# Designing a nanobody against human IgGFc-binding protein

The target, a segment of human IgGFc-binding protein (FCGBP): AECQAWGDPHYVTLDGHRFNFQGTCEYLLSAPCHGPPLGAENFTVTVANEHRGSQAVSYTRSVTLQIYNHSLTLSARWPRKLQVDGVFVTLPFQLDSLLHAHLSGADVVVTTTSGLSLAFDGDSFVRLRVPAAYAGSLCGLCGNYNQDPADDLKAVGGKPAGWQVGGAQGCGECVSKPCPSPCT

The starting nanobody: QVQLVESGGALVQPGGSLRLSCAASGFTFSDYYMRWYRQAPGKEREWVAIIMDSGDYTRYEDSVKGRFTISRDDARNTVYLQMNSLKPEDTAVYYCAKEEWYTGEDHWGQGTQVTVSS

Modelled complex:
């Protein structure tokens, strides 16, 4: 299944739930919140969002995948580039037998042997593909991956801001609503 | 078995317009992002455009932005490329592609020739 964040932003969860959310903090996009299923690799995907002129909407500025004890970051500030553990690498990039990153059109695409894959177009469009092995174990803006779109925001009371994992306490940059405590 | 058949390539004058079509079969067309690529003689294949499975998102290589439009018709399993204000530099074989991430290689059609010359 594929989760999407695109435009200003529009989100589509792993379960097909569609919502808009204009927060400007850092948010959990997806992670196995109670640990990964047996035999599946643990991971965390977060996004950092920003305004780009208008205060009415936001855009995904960067996305970070943490997997295999490494941190991979894609950003609108350096399109078509990848940082691994804070250091720019040459594309195409191979990390042992664990993951591969390459350019595909405007996107940098990261694929892993666990079946998890991530793309960012260097502007605002994030795509996350998660294998079925993770079904039912996930949380974040991408939902819980249980094939029921109606419950994807239930853990945060229907409020996507509940998935904030970074930014100032009290949510200064995301202040349309009170910030809940961070998840995970 | 995935099949992609491009059509609509022609000889046109600079400033002219042309619409390419790509008929797709052998997969659930509505589940996939689709792309156009082109390859000029003696050059490597370059990406031209992408369209989201829903059609709500498109993106273009900088040299064609504002002149080319990608679209899709899921009822006909067809992706299109409308090319306006054509330049001699647009001369190439145009390929449509089904996006593939895991192999790093999109699945390709046979291509259709576009020639822009006075």
């Amino acid at each position: 299944a594929e989760c999407q964040a695109w435009g200003d932003p529009h989100y589509v969860t792993l379960d097909g739930h569609r919502f808009n959310f204009q927060g400007t903090c850092e948010y959990l996009l997806s992670a196995p919140c109670h640990g990964p299923p047996l035999g599946a690799e643990n991971f965390t995907v977060t996004v950092a969002n920003e305004h780009r002129g208008s205060q009415a909407v936001s855009y995904t500025r960067s996305v970070t995948l943490q997997i295999y004890n490494h941190s991979l970051t894609l950003s609108a500030r350096w399109p078509r580039k990848l940082q691994v553990d804070g250091v720019f690498v040459t594309l195409p990039f191979q990390l042992d037998s664990l993951l591969h990153a390459h350019l595909s059109g405007a996107d940098v695409v990261v694929t892993t042997t666990s079946g998890l894959s991530l793309a960012f177009d260097g502007d605002s469009f994030v795509r996350l593909r998660v294998p079925a092995a993770y079904a039912g174990s996930l949380c974040g803006l991408c939902g819980n991956y249980n094939q029921d779109p109606a419950d994807d925001l239930k853990a945060v009371g229907g409020k996507p801001a509940g998935w904030q994992v970074g930014g100032a306490q009290g949510c200064g940059e995301c202040v349309s609503k009170p910030c809940p405590s961070p998840c995970t | 078995q995935v099949q992609l058949v491009e059509s609509g390539g022609a000889l046109v004058q600079p400033g002219g317009s042309l619409r390419l079509s790509c008929a797709a079969s052998g997969f659930t067309f509505s589940d996939y992002y689709m792309r156009w690529y082109r390859q000029a003689p003696g050059k490597e294949r370059e990406w031209v455009a992408i369209i989201m499975d829903s059609g709500d998102y498109t993106r273009y290589e900088d040299s064609v932005k504002g002149r080319f439009t990608i679209s899709r018709d899921d009822a006909r399993n067809t992706v299109y490329l409308q090319m306006n204000s054509l330049k001699p530099e647009d001369t190439a074989v145009y390929y449509c592609a089904k996006e593939e991430w895991y192999t790093g290689e999109d699945h390709w059609g046979q291509g259709t020739q576009v020639t822009v010359s006075s």

Numbering runs sequentially along each chain and follows no antibody scheme. All structures and binding effects here are computed predictions, not experimental findings.

The target site spans several strands and the loops carrying Gly105, Ala106, Asp121 and Phe125. Its Asp107, Arg127 and Arg129 place charges near nonpolar Val109 and Ala119. The starting nanobody, our first running best, meets this surface with all three binding loops (CDRs) and framework Trp47. All mutations are in the binder.

## 1. Tyr33→Asp and Met52→Leu

Tyr33→Asp in CDR1 with Met52→Leu in CDR2 likely makes a looser binder than the running best.

Binder Tyr33 starts out hydrogen-bonded to target Glu2 and Gln4 and resting against Phe125 and Arg127, while binder Met52 lies against target Trp6 and Phe125. The candidate cannot be placed reliably, so its contacts are unknown. Replacing an aromatic ring with an acid near target Glu2 may hurt, but neither mutation is isolated. Both are dropped.

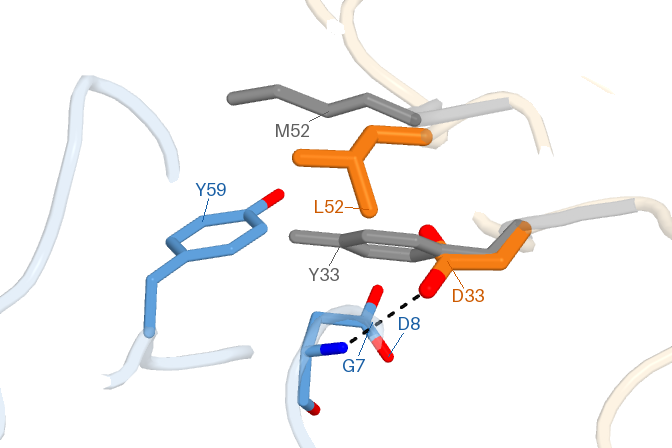
Tyr33→Asp and Met52→Leu, with the old binder overlaid on the new pose: old side chains gray, new ones orange, and target Gly7, Asp8 and Tyr59 blue. In every panel, a dashed line is a polar contact in that particular model; the text follows the consensus of the predictions, so the two can differ.

## 2. Ile50→Ala and Arg59→Lys

The CDR2 pair Ile50→Ala and Arg59→Lys gives a predicted affinity gain.

Binder Ile50 only grazes target Asp107 and Arg127, and alanine makes no lasting contact. Binder Lys59 keeps arginine's salt bridge to target Asp121, loses the backbone hydrogen bond and adds a bridge to Asp123. Binder Arg35, Tyr37 and Asp106 gain contacts around target Ser104 and Gly105, while binder Tyr33 releases target Glu2 and Gln4. Both mutations carry forward.

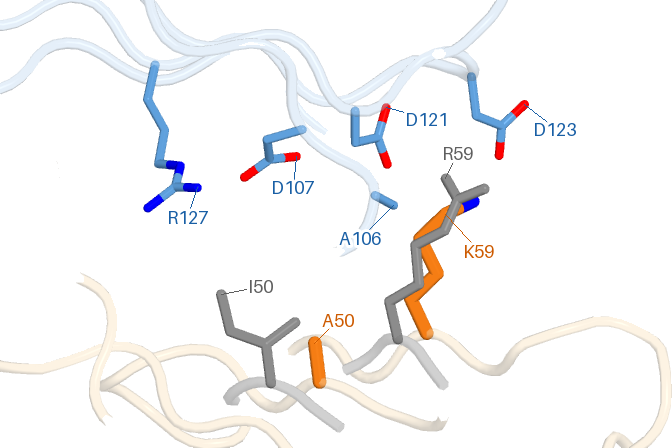
Ile50→Ala and Arg59→Lys with target Ala106, Asp107, Asp121, Asp123 and Arg127.

## 3. Asp31→Glu and Asp56→Glu

Following Asp31→Glu in CDR1 and Asp56→Glu in CDR2, the nanobody is expected to bind about as tightly as the running best.

Binder position 31 stays off the target. The longer Glu56 reaches target Trp6 more fully and pairs with Arg18, but binder Lys59 and Glu99 lose salt bridges to target Asp121 and Arg129, respectively. These changes may cancel. Neither mutation is kept.

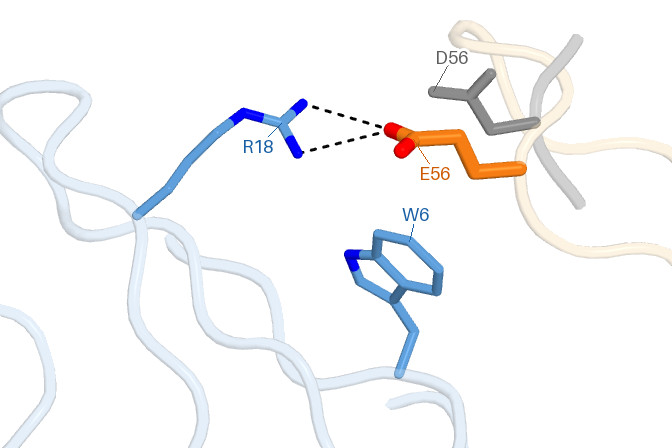
Asp56→Glu with target Trp6 and Arg18.

## 4. Lys59→Arg

Lys59→Arg likely leaves the binder neither tighter nor looser.

Arginine regains its hydrogen bond to the backbone of target Asp121 and touches Asp123 without lysine's salt bridge. Either positive side chain appears to suit this acidic loop, which points to Ile50→Ala as the source of candidate 2's gain. Lysine stays.

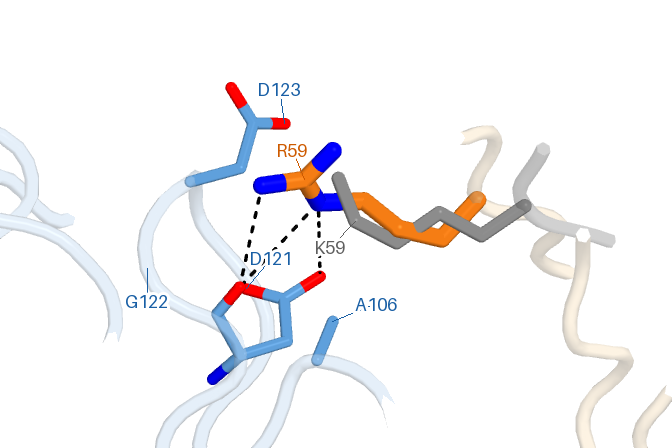
Lys59→Arg with target Ala106, Asp121, Gly122 and Asp123.

## 5. Ala50→Val, Asp56→Glu and Thr103→Glu

Combining Ala50→Val, Asp56→Glu and CDR3's Thr103→Glu leaves predicted affinity about level.

Binder positions 50 and 103 have no stable contact before or after. Binder Glu56 again settles against target Trp6, and binder Lys59 loses its bridge to target Asp121. The running best stands.

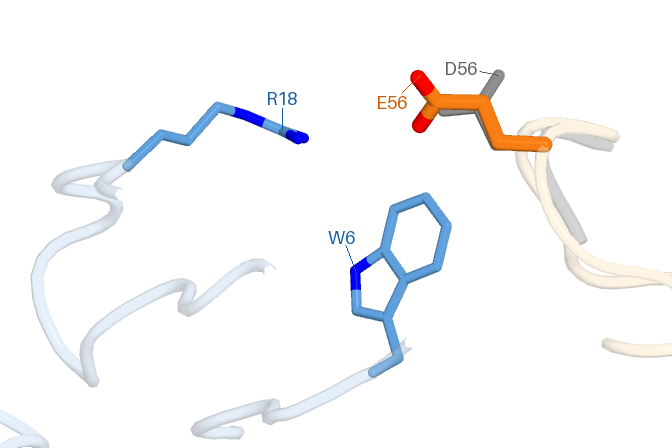
Asp56→Glu beside target Trp6 and Arg18.

## 6. Ala50→Ser and Thr103→Glu

Following Ala50→Ser and Thr103→Glu, the nanobody is predicted to bind much more tightly.

Binder Ser50 just brushes target Gly105, binder Glu103 finds no steady partner, and the salt bridge from binder Lys59 to target Asp121 disappears. These contacts do not explain so large a gain. Because Thr103→Glu also appears in the neutral candidate 5, serine's polar hydroxyl is the likelier cause, though it is not tested alone. Both mutations are kept.

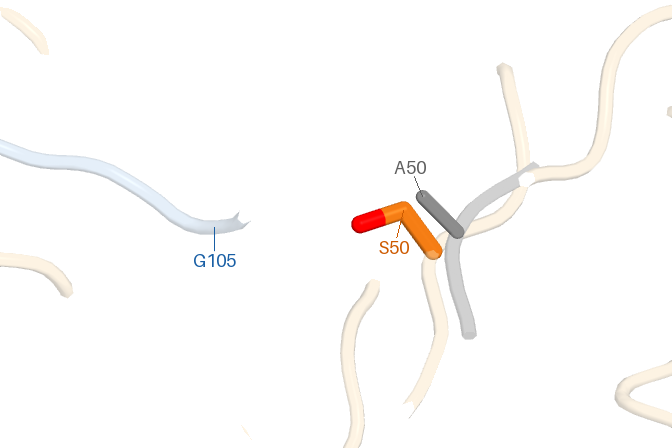
Ala50→Ser with target Gly105.

## 7. Ser50→Phe and Met52→Arg

Ser50→Phe with Met52→Arg likely loosens binding relative to the running best.

Both old side chains touch the target only lightly. Binder Phe50 now presses against target Phe125 and Arg127. Binder Arg52 hydrogen-bonds to target Gln4 and lies along Trp6 and Phe125, but approaches the like-charged Arg18. Meanwhile, binder Arg35 and Tyr37 lose contacts with target Gly105, and binder Glu99 loses its bridge to target Arg129. Bulk or repulsion may outweigh the new packing, and the candidate is set aside.

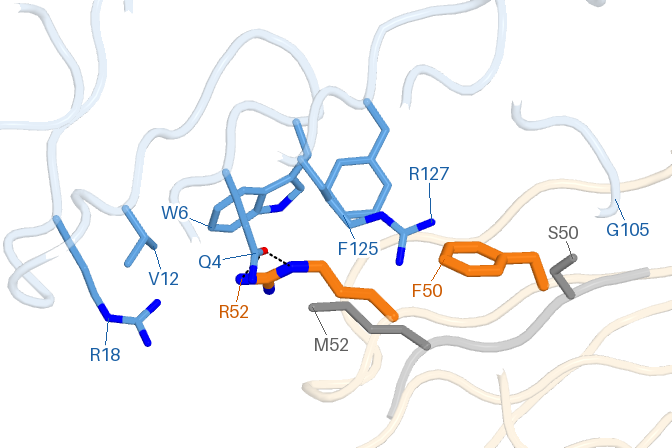
Ser50→Phe and Met52→Arg with target Gln4, Trp6, Arg18, Gly105, Phe125 and Arg127.

## 8. Ser50→Phe, Met52→Asn and Asp53→Pro

The CDR2 combination Ser50→Phe, Met52→Asn and Asp53→Pro gives a predicted affinity loss.

Binder Phe50 again meets target Phe125 and Arg127, while binder Asn52 and Pro53 have no stable partners. In CDR3, the Glu100 backbone loses a hydrogen bond to target His102, and binder Asp106 loses packing against target Ser104. Phenylalanine is shared with candidate 7, suggesting that its ring disturbs the fit elsewhere. Nothing is kept.

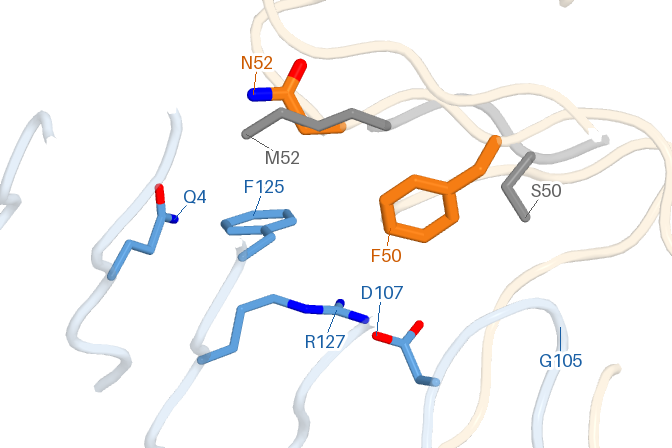
Ser50→Phe and Met52→Asn with target Gln4, Gly105, Asp107, Phe125 and Arg127.

## 9. Trp101→Tyr, Tyr102→Asn and Asp106→Ser

Following Trp101→Tyr, Tyr102→Asn and Asp106→Ser in CDR3, the nanobody is expected to bind far less tightly.

Binder Trp101 covers target Val109, Ser117, Leu118, Ala119, Arg127 and Arg129. The smaller tyrosine hydrogen-bonds to target Glu2 and Arg127 but packs against only Val109 and Arg129. Binder Asn102 gives up most of tyrosine's contact with target Thr111, and binder Ser106 loses aspartate's hydrogen bond to target Ser104. Losing the broad indole ring is a plausible cause, but the mutations cannot be separated. All are discarded.

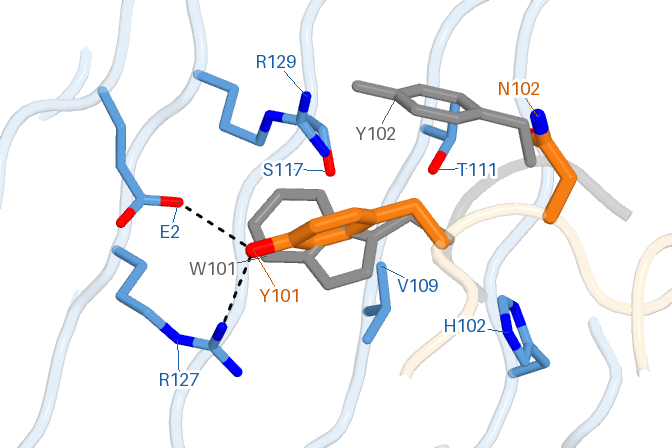
Trp101→Tyr and Tyr102→Asn with target Glu2, His102, Val109, Thr111, Ser117, Arg127 and Arg129.

## 10. Tyr32→Glu, Ser50→Gln, Met52→Asn, Asp53→Pro and Asp56→Glu

Tyr32→Glu in CDR1, together with Ser50→Gln, Met52→Asn, Asp53→Pro and Asp56→Glu, likely makes a tighter binder.

Binder Gln50 reaches farther than serine, hydrogen-bonding to target Asp107 and the Ala106 backbone. Binder Tyr57 gains packing against target Asp121. Binder positions 32, 52 and 53 make no lasting contact, and 56 still only skims target Trp6. Glutamine is the visible change, but the gain belongs to the whole set, which carries forward.

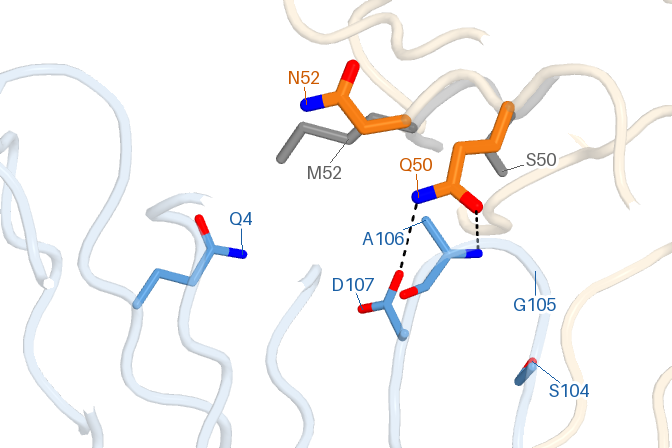
Ser50→Gln and Met52→Asn with target Gln4, Ser104, Gly105, Ala106 and Asp107.

## 11. Gln50→Thr

Gln50→Thr gives roughly unchanged predicted affinity.

Threonine loses glutamine's hydrogen bonds, and binder Tyr57 loses its packing against target Asp121. Those contacts therefore seem dispensable and a poor explanation for candidate 10. Polarity at binder position 50 may matter more than any particular bond. Glutamine stays.

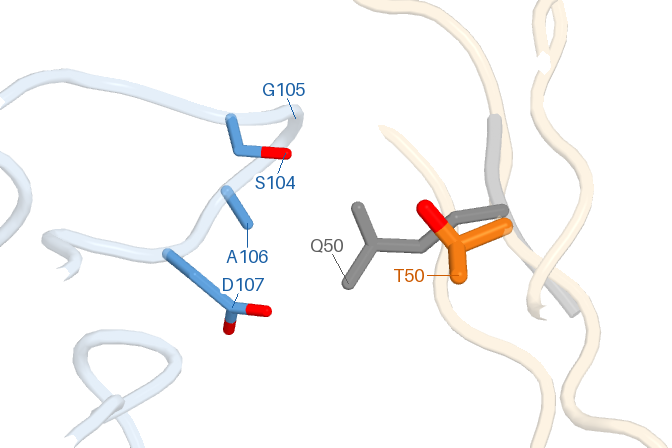
Gln50→Thr with target Ser104, Gly105, Ala106 and Asp107.

## 12. Lys59→Arg

Following Lys59→Arg in this newer background, the nanobody is predicted to bind about as tightly as the running best.

Binder Lys59 here simply rests against target Ala106 and Asp121. Arginine forms a salt bridge and a backbone hydrogen bond with target Asp121, and binder Tyr57 trades packing there for hydrogen bonds to target Asp123 and Ser124. Competition from water may limit what such polar bonds add. Lysine is retained.

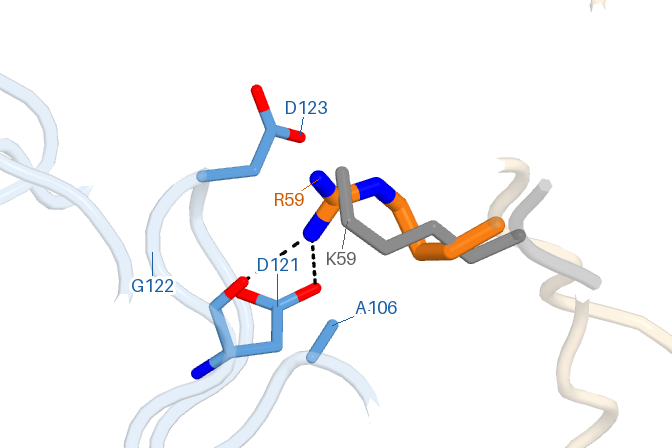
Lys59→Arg beside target Ala106, Asp121, Gly122 and Asp123.

## 13. Gln50→Thr, Asn52→Met and Glu100→Asp

Gln50→Thr, Asn52→Met and Glu100→Asp together likely make binding neither tighter nor looser.

Threonine again forfeits glutamine's hydrogen bonds, while binder Met52 lies against target Trp6 and Phe125. Either acid at binder position 100 only grazes target His102 and Ser104. Since threonine alone is neutral, methionine's packing appears to add little. None is adopted.

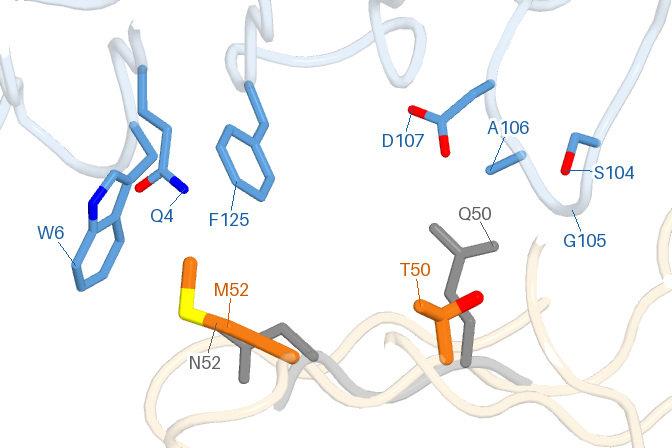
Gln50→Thr and Asn52→Met with target Trp6, Ala106, Asp107 and Phe125.

## 14. Tyr102→Gln

Tyr102→Gln yields about the same predicted affinity.

Tyrosine's packing against target Thr111 gives way to glancing contacts with Thr111 and Ser117, and binder Arg35 loses its salt bridge to target Asp107. The ring seems unnecessary, which shifts suspicion in candidate 9 toward binder positions 101 and 106, although asparagine may behave differently from glutamine. Tyrosine stays.

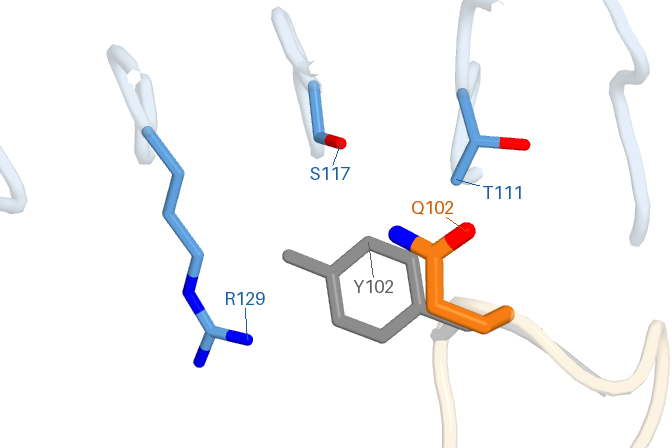
Tyr102→Gln with target Thr111, Ser117 and Arg129.

## The resulting design and the target's preferences

Candidate 10 is the best overall, with a confidently modelled interface and far stronger predicted binding than the start. It carries Tyr32→Glu, Ile50→Gln, Met52→Asn, Asp53→Pro, Asp56→Glu, Arg59→Lys and Thr103→Glu.

Its sequence: QVQLVESGGALVQPGGSLRLSCAASGFTFSDEYMRWYRQAPGKEREWVAQINPSGEYTKYEDSVKGRFTISRDDARNTVYLQMNSLKPEDTAVYYCAKEEWYEGEDHWGQGTQVTVSS

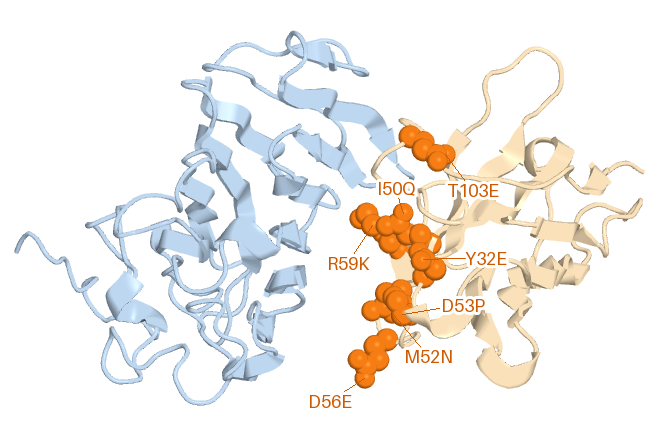
The final complex, with the target pale blue, the binder pale orange and side chains that differ from the start as orange spheres.

The predictions favor a broad aromatic, binder Trp101, over target Val109, Ala119 and the nearby arginines. They also favor keeping binder Arg35, Tyr37, Trp47 and Asp106 around target Ser104 to Ala106. Binder Tyr33 and Glu99 meet target Arg127, and binder Tyr57 meets target Asp121 and Phe125. These roles are inferred, since none of these binder residues is mutated alone.

At binder position 50, the predictions favor an uncharged polar side chain: glutamine, threonine or serine. Lysine and arginine serve equally at 59, and positions 56 and 102 tolerate some change. They disfavor combinations that put phenylalanine at 50, put an acid at 33, or shrink the side chains at 101 and 106, even when new contacts appear in exchange.